# Side-chain swaps in a nanobody against acyl-CoA binding domain containing 7

The target was acyl-CoA binding domain containing 7 from Nothobranchius furzeri: LTETQFLMINLIIIIRIKNNKLCIFWKPTNEELLTLYGLYKQVLVGDVNTERPTVDPTGKAKWDAWQSRKGMSKDDAMATYITEANGIISKYGM

The starting binder was a 121-residue nanobody: QVQLVESGGGLVQPGGSLRLSCAASGIDVRYAPMGWYRQAPGKQRELVARSIPLLPPEYADSVKGRFTISRDNDKSTVYLQMNSLKPEDTAVYYCNIDPDDPFPGPDSDSWGQGTQVTVSS

Predicted structure:
């Protein structure tokens, strides 16, 4: 159930990001996207296992978002992702 | 650490077939958007096939009907079946199991070293 909900919500996010033409007002902030990114990396990979980038500001922000989720279980990261993504979907509409 | 090892390349005649493999470790392939890319000498790397969980695969127009992307979660391996190969398919092929696909921006920490495919008579 949680795994299926995670995949379904993640698919909705993917579609929204790739197809901005269909939802011109759906534009989550960079902070919101980084939150989803960090949780997503925690689900897929687990704890951060790379060095923090030294020269790439986007890479640094992504790494920090992932690092902030260190120690979360896969199940907790999935549940949190679902909550956060639903909040973002509600804020901007479908 | 995410590691990707491509294999299965080689020399084949036009019309031949190859199956490329991408063995992944350190990542859960069940949830990952992934793609196969290729780079011919002097050209930019281009997308060949993309698999996003729950969606049908996407293919470059030049390979539709000839190439098939698939996954084996038990083996943590992703495949590219290449049939009816043409000289134009000659390139180094790379897999990318990149958790950043849903979130725009560069993230190349999942690239492997690639496997050479050469189609020549």
């Amino acid at each position: 159930l949680t795994e299926t909900q995670f995949l379904m919500i993640n698919l909705i996010i993917i579609i929204r990001i790739k197809n901005n033409k269909l939802c011109i007002f759906w534009k989550p902030t960079n902070e919101e996207l980084l939150t989803l990114y960090g949780l997503y990396k925690q689900v897929l990979v687990g704890d951060v296992n790379t060095e923090r980038p030294t020269v790439d500001p986007t890479g640094k922000a992504k790494w920090d978002a992932w690092q902030s989720r260190k120690g979360m279980s896969k199940d907790d990261a999935m549940a949190t992702y679902i909550t956060e993504a639903n909040g973002i979907i509600s804020k901007y509409g479908m | 650490q995410v590691q990707l090892v491509e294999s299965g390349g080689g020399l084949v005649q036009p019309g031949g077939s190859l199956r490329l493999s991408c063995a992944a470790s350190g990542i859960d392939v069940r949830y990952a958007p992934m793609g196969w890319y290729r780079q011919a000498p002097g050209k930019q790397r281009e997308l060949v096939a993309r698999s996003i969980p729950l969606l049908p695969p996407e293919y470059a127009d030049s390979v539709k009907g000839r190439f098939t992307i698939s996954r084996d979660n038990d083996k943590s391996t992703v495949y590219l079946q290449m049939n009816s190969l043409k000289p134009e398919d000659t390139a180094v092929y790379y897999c990318n199991i990149d958790p950043d696909d849903p979130f725009p921006g560069p993230d190349s920490d999942s690239w492997g070293q690639g496997t050479q495919v050469t189609v020549s008579s």

Residues are numbered sequentially along each chain, not by an antibody scheme. All structures and binding effects described here were computed, and none was measured.

The site was largely helical. The binder's CDR1 loop lay against target Val43 and Leu44, with salt bridges to target Glu3 and Lys74. CDR2 covered target Leu7, Met8 and Leu11, while CDR3 reached target Ile14, Leu36, Tyr37 and Tyr40, a hydrophobic surface bordered by lysines. Each mutant was made from the parent sequence, meaning the best design up to that point, and compared with it.

## R50K and G105K

Binder Arg50 in CDR2 sat near the like-charged target Lys18, and Gly105 in CDR3 grazed target Lys62. The predicted effect on binding was negligible, and the parent sequence stayed. Lys50 presumably preserved the repulsion, while Lys105 found no lasting partner.

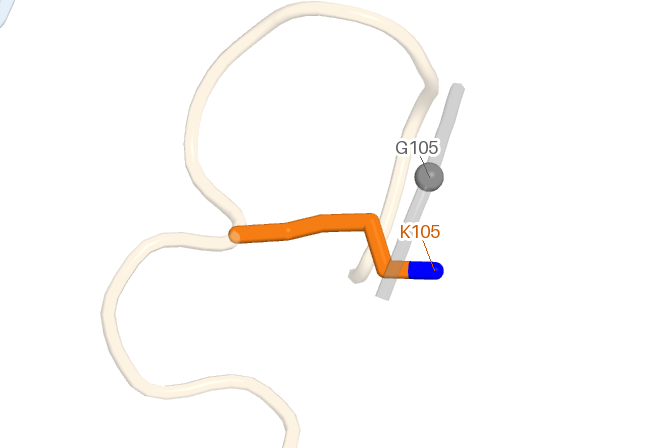
G105K, with no target residue near enough to draw; close-ups show old side chains in gray, new ones in orange and target residues in blue. Each close-up shows one of several predicted models, with close polar atoms joined by dashes; the text follows the consensus of the predictions, so the two can differ.

## Y31T, L54I and F103I

Binder Tyr31 hydrogen-bonded to target Glu3 and nestled among target Phe6, Leu7, Val43, Leu44 and Met78. Binder Leu54 touched target Leu7 and Met8, and binder Phe103 met target Leu36, Tyr37 and Tyr40. Together the swaps were predicted to be highly detrimental and were discarded. No reliable pose emerged. Losing two aromatic rings may have removed too much packing surface.

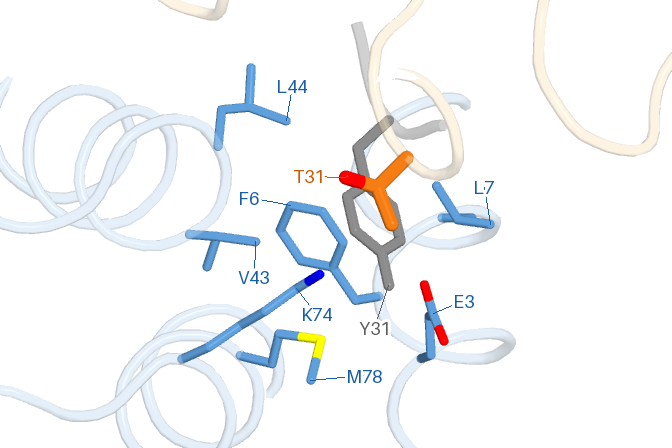
Y31T with target Glu3, Phe6, Leu44 and Met78.

## D100P

Binder Asp100 in CDR3 had no stable contact. In the model, proline left the association essentially unaltered and was not kept. Pro100 met target Ile14 and Tyr40, but binder Pro102 and Phe103 gave up those same partners, suggesting that contacts were merely redistributed.

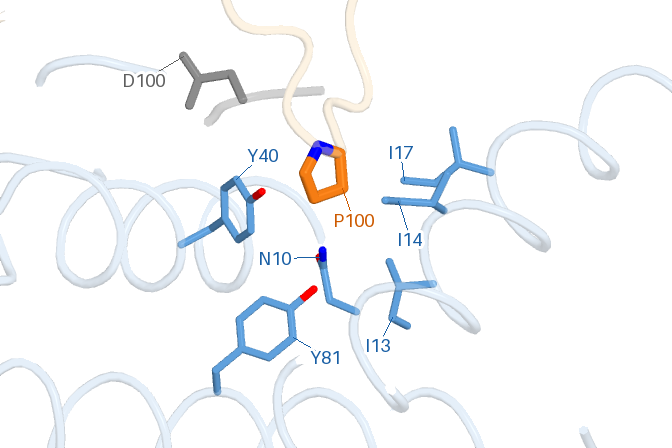
D100P with target Ile14, Ile17 and Tyr40.

## I52Y and D100E

Binder Ile52 in CDR2 brushed target Leu11, and binder Asp100 lacked a partner. The mutant was predicted to bind about as tightly as the parent sequence, which stayed. Tyr52 only skimmed target Leu11 and Lys18, and binder Glu100 remained unengaged, so the extra bulk apparently added little.

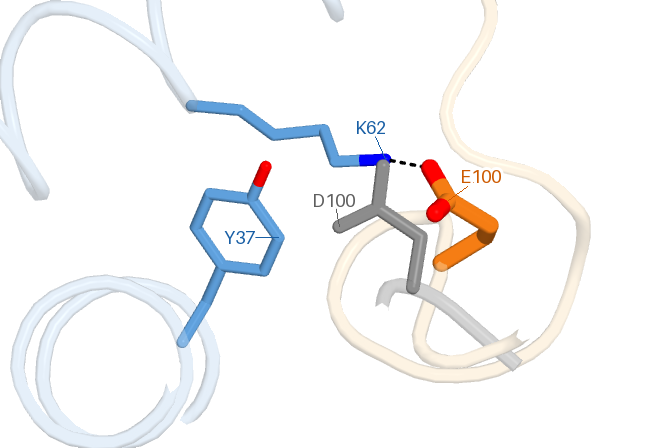
D100E with target Tyr37 and Lys62.

## P102Y and P106E

In CDR3, Pro102 rested on target Ile14 and Pro106 grazed target Lys62. The pair had no clear computed effect and was set aside. Tyr102 added target Ile13, and Glu106 lay against target Tyr37 and Lys62. Binder Asp107, however, lost its bonds to target Tyr37 and Lys41, perhaps cancelling the gains.

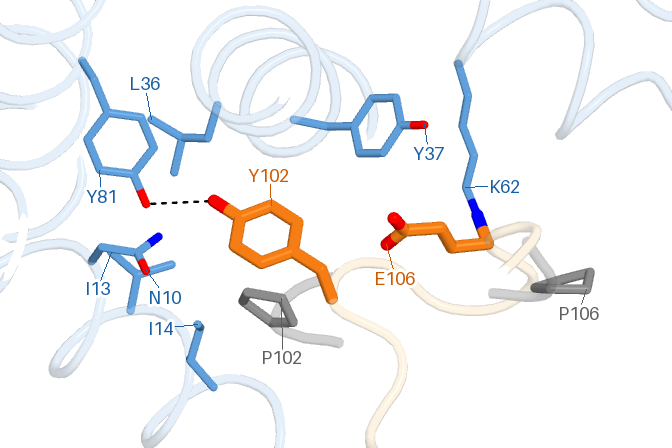
P102Y and P106E with target Ile13, Ile14, Tyr37 and Lys62.

## Y31R and F103Y

Binder Tyr31 occupied the patch around target Phe6 and Met78, and binder Phe103 the one around target Tyr37. The swaps were expected to harm binding severely and were dropped. The binder could not be placed with confidence. Both swaps brought polar groups to largely nonpolar surfaces, and either could have been responsible.

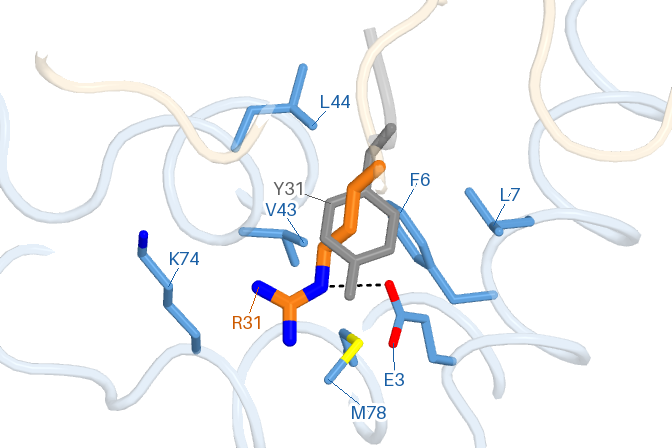
Y31R with target Glu3, Phe6, Leu44 and Met78.

## I27K, P99F and P106Y

Binder Ile27 in CDR1 leaned on target Leu44. In CDR3, Pro99 had no steady partner and Pro106 brushed target Lys62. The swaps greatly weakened the modelled association and were rejected. With no dependable pose, contacts offered no explanation, although removing two prolines may have loosened the loop.

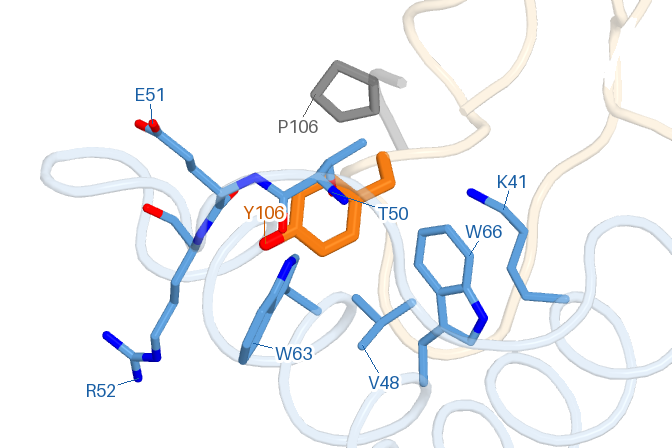
P106Y laid onto the parent's pose, with target Lys41, Trp63 and Trp66.

## V29I

Binder Val29 in CDR1 made no stable contact with the target. The mutant was predicted to bind more tightly and became the parent sequence. Ile29 made no stable contact either, so the interface did not explain the gain. Its extra carbon may have helped support the loop from within.

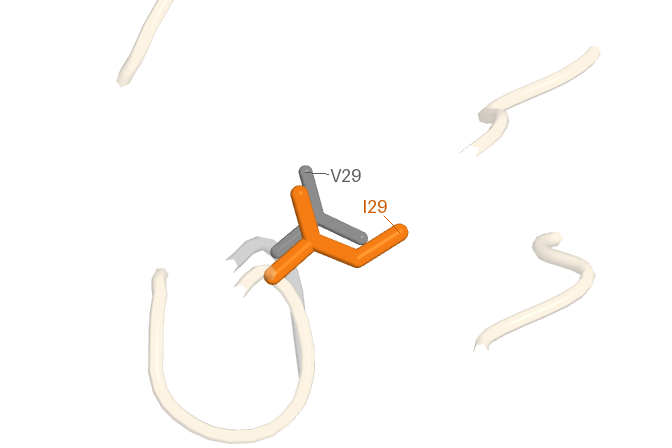
V29I, with no target residue near enough to draw.

## F103M

Binder Phe103 lay against target Leu36, Tyr37 and Tyr40. Methionine had little predicted effect and was not adopted. It touched target Leu33, Leu34, Tyr37 and Lys62, with a backbone hydrogen bond to the last. A flexible hydrophobic chain could apparently stand in for the ring.

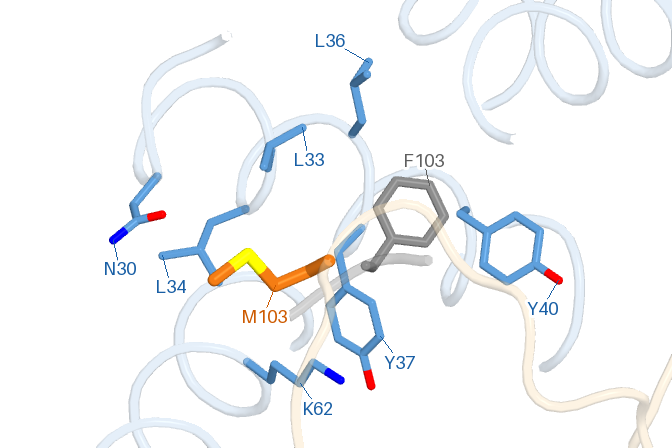
F103M with target Leu33, Leu34, Tyr37 and Lys62.

## D28F and D107R

Binder Asp28 formed a backbone hydrogen bond with target Leu44 and a salt bridge with target Lys74. Binder Asp107 hydrogen-bonded to target Tyr37 and paired with target Lys41. The swaps were predicted to be detrimental and were dropped. Phe28 kept the backbone bond and rested against the target's Lys74, but Arg107 had no steady contact. Losing both salt bridges, with little in return, was a plausible cause.

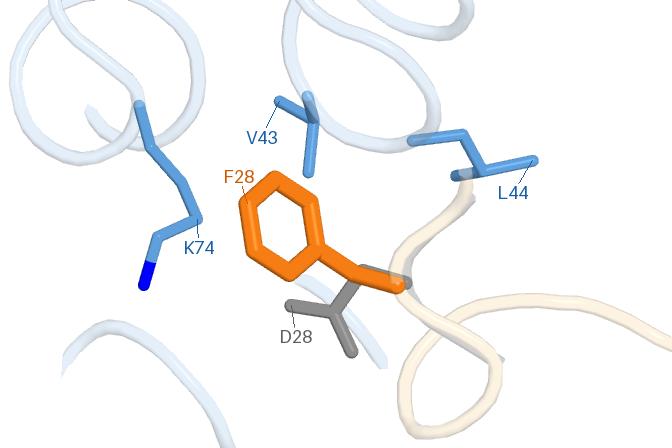
D28F with target Val43, Leu44 and Lys74.

## D28R and P102R

Binder Asp28 engaged target Leu44 and Lys74, and binder Pro102 now touched target Ile14 and Ile17. The swaps greatly strengthened the predicted association, and both entered the parent sequence.

Arg28 kept the backbone bond, packed against target Leu44 and Lys74, and hydrogen-bonded to the backbone of target Val43. Arg102 extended its packing to target Leu36 and Tyr40 and hydrogen-bonded to target Asn10 and Tyr81. Arginine's long nonpolar stem and hydrogen-donating tip probably outweighed the lost salt bridge at position 28, though neither swap was tested alone.

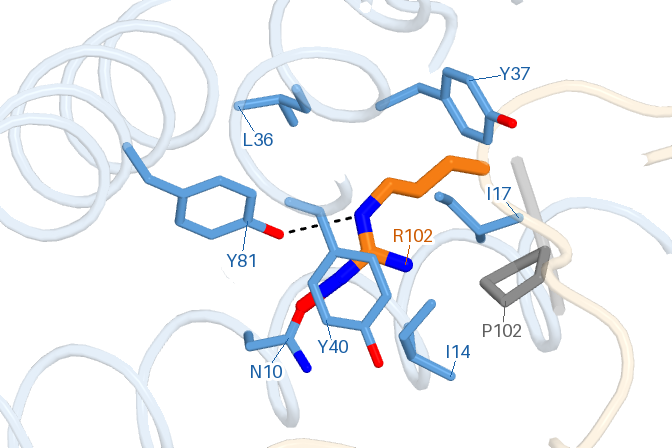
P102R with target Asn10, Ile14, Tyr40 and Tyr81.

## G26S, R28S and I52F

Binder Gly26 and Ile52 lightly touched target Val45 and Leu11, respectively, while binder Arg28 held target Val43, Leu44 and Lys74. The mutant was computed to bind far less tightly and was discarded. It gave no trustworthy pose. Serine may have been too short to replace arginine, but the other swaps could also have contributed.

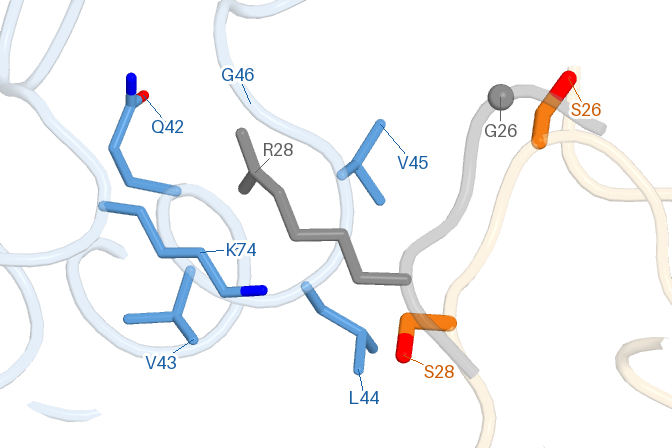
R28S and G26S with target Val43, Leu44, Val45 and Lys74.

## D101G and R102P

Binder Asp101 skimmed target Ile17 and Lys18, and binder Arg102 bonded to target Asn10 and Tyr81 amid hydrophobic contacts. The predicted effect was favorable, and both swaps were carried forward. Gly101 made a backbone hydrogen bond to target Lys18, while the restored Pro102 packed against target Asn10, Ile13, Ile14 and Tyr40. Flexible glycine beside rigid proline may have allowed a turn that repaid the loss of arginine's bonds.

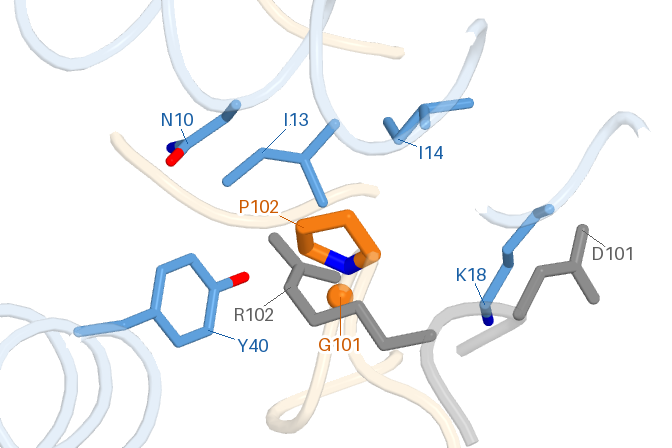
R102P and D101G with target Asn10, Ile14, Lys18 and Tyr40.

## R28E, L55F and P102W

Binder Arg28 bonded to the target backbone at Val43 and Leu44, binder Leu55 covered target Leu11, and binder Pro102 sat by target Ile14 and Tyr40. The combination was predicted to be very damaging and was rejected. No convincing pose was found. Glutamate cannot donate arginine's side-chain hydrogen bond, and the larger rings may have crowded the interface.

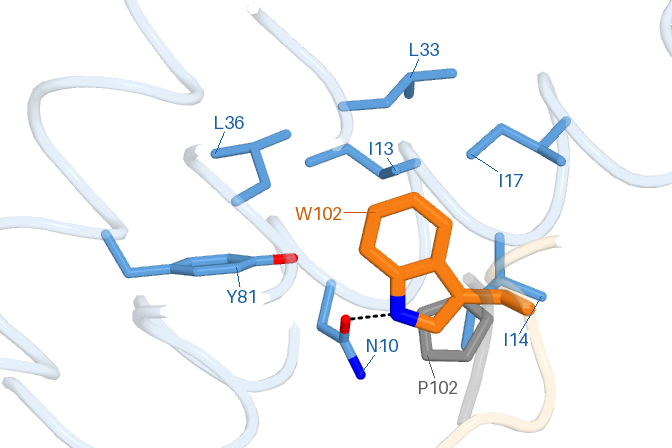
P102W with target Ile13, Ile14, Leu36 and Tyr81.

## I27W, P99S and D109Y

Binder Ile27 lay on target Leu44 and Val45. Binder Pro99 brushed target Tyr40, Lys41 and Leu44, and binder Asp109 had no steady partner. The swaps strengthened the modelled association, and all three joined the parent sequence. Trp27 offered a broader surface to the same residues, Ser99 gained a backbone hydrogen bond to target Lys41, and Tyr109 stayed unengaged. Better packing and the new bond were plausible contributors, but their shares could not be separated.

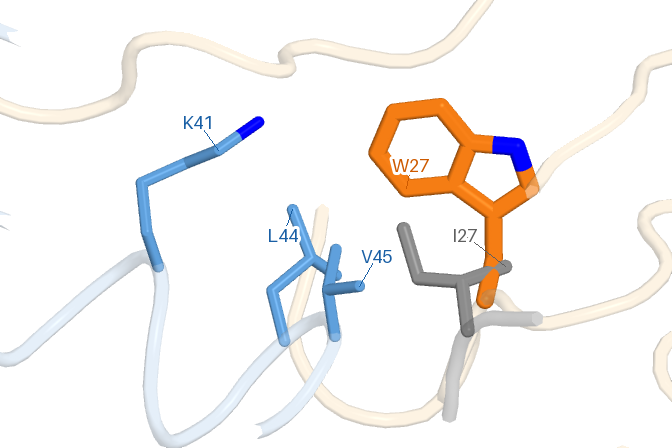
I27W with target Lys41, Leu44 and Val45.

## R28P, S99N and F103K

Binder Arg28 bonded to the target backbone from Gln42 to Leu44, and binder Ser99 to target Lys41. Binder Phe103 now contacted target Leu33, Leu34, Tyr37, Thr58 and Lys62. The mutant was predicted to bind much less tightly and was dropped. Asn99 kept its bond, but Pro28, which has no backbone NH, lost all its hydrogen bonds to the target, and Lys103 left both target leucines. These losses probably explained the decline.

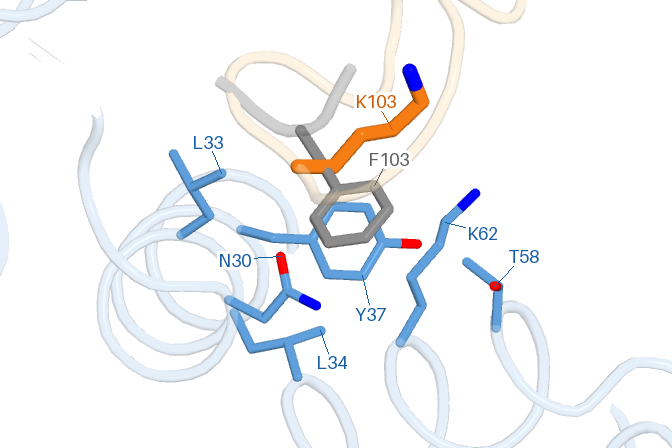
F103K with target Leu33, Leu34, Tyr37 and Lys62.

## S99M, D100I and P102Y

Binder Ser99 bonded to target Lys41, binder Asp100 now touched target Tyr37 and formed a salt bridge with target Lys62, and binder Pro102 lay on target Leu36 and Tyr40. The computed effect was strongly unfavorable, so the parent sequence stayed. Tyr102 packed widely and hydrogen-bonded to target Asn10 and Tyr81, but Met99 and Ile100 lost the links to both lysines. One well-connected residue apparently could not make up for its neighbors.

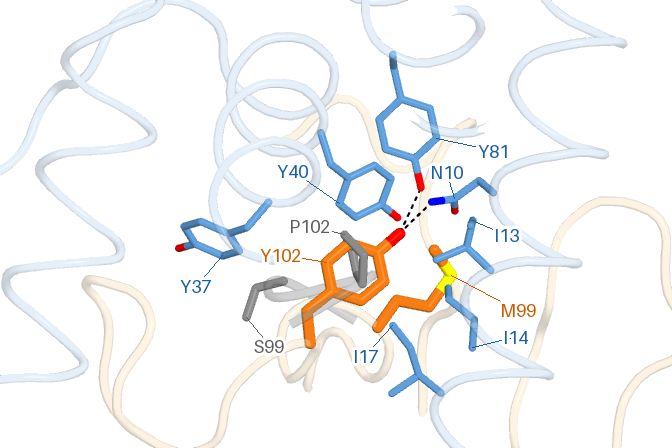
P102Y and S99M with target Asn10, Tyr37, Tyr40 and Tyr81.

## L54S and P102L

Binder Leu54 covered target Leu7 and Met8, and binder Pro102 touched target Leu36 and Tyr40. The pair was predicted to be highly detrimental and was discarded. Ser54 scarcely reached target Leu7. Leu102 met target Ile13, Ile14 and Leu36, while binder Ser99 lost its bond to target Lys41. Reduced hydrophobic cover and a reshaped CDR3 may both have mattered.

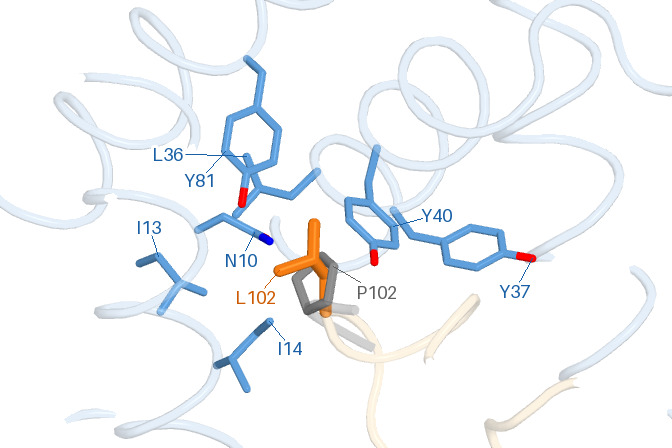
P102L with target Ile13, Ile14, Leu36 and Tyr40.

## The final design and the target's preferences

The best design carried I27W, D28R, V29I, P99S, D101G and D109Y, and was predicted to bind far better than the start, with a confidently modelled interface: QVQLVESGGGLVQPGGSLRLSCAASGWRIRYAPMGWYRQAPGKQRELVARSIPLLPPEYADSVKGRFTISRDNDKSTVYLQMNSLKPEDTAVYYCNIDSDGPFPGPDSYSWGQGTQVTVSS

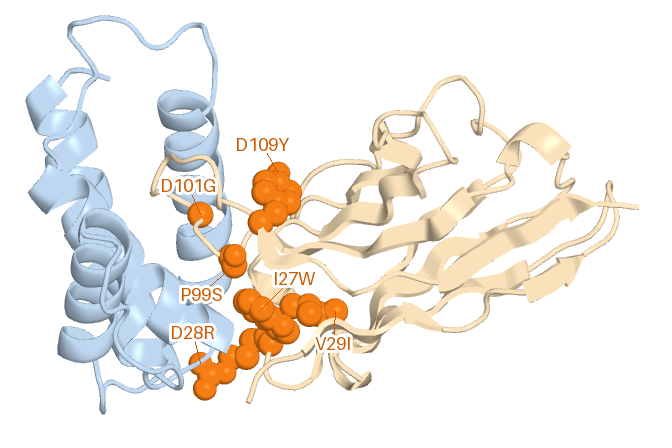
The final complex, with the target in pale blue, the binder in pale orange and the changed side chains as orange spheres.

In the binder's CDR1, the predictions favored a large hydrophobic residue at 27 over target Leu44 and Val45, arginine at 28 to bond with the target backbone, isoleucine at 29, and tyrosine at 31 between target Glu3 and Met78. In CDR2, they favored designs that kept leucines at 54 and 55 against target Leu7, Met8 and Leu11.

In CDR3, they favored small residues at 99 and 101 with backbone bonds to target Lys41 and Lys18, aspartate at 100 facing target Lys62, proline at 102 beside the glycine, and phenylalanine or methionine at 103 near target Leu33 and Tyr37.

They disfavored combinations that removed binder Tyr31, put serine, glutamate or proline at 28, or placed serine at 54 or lysine at 103. Most of these swaps were made in groups, so the preferences at single positions remain inferences.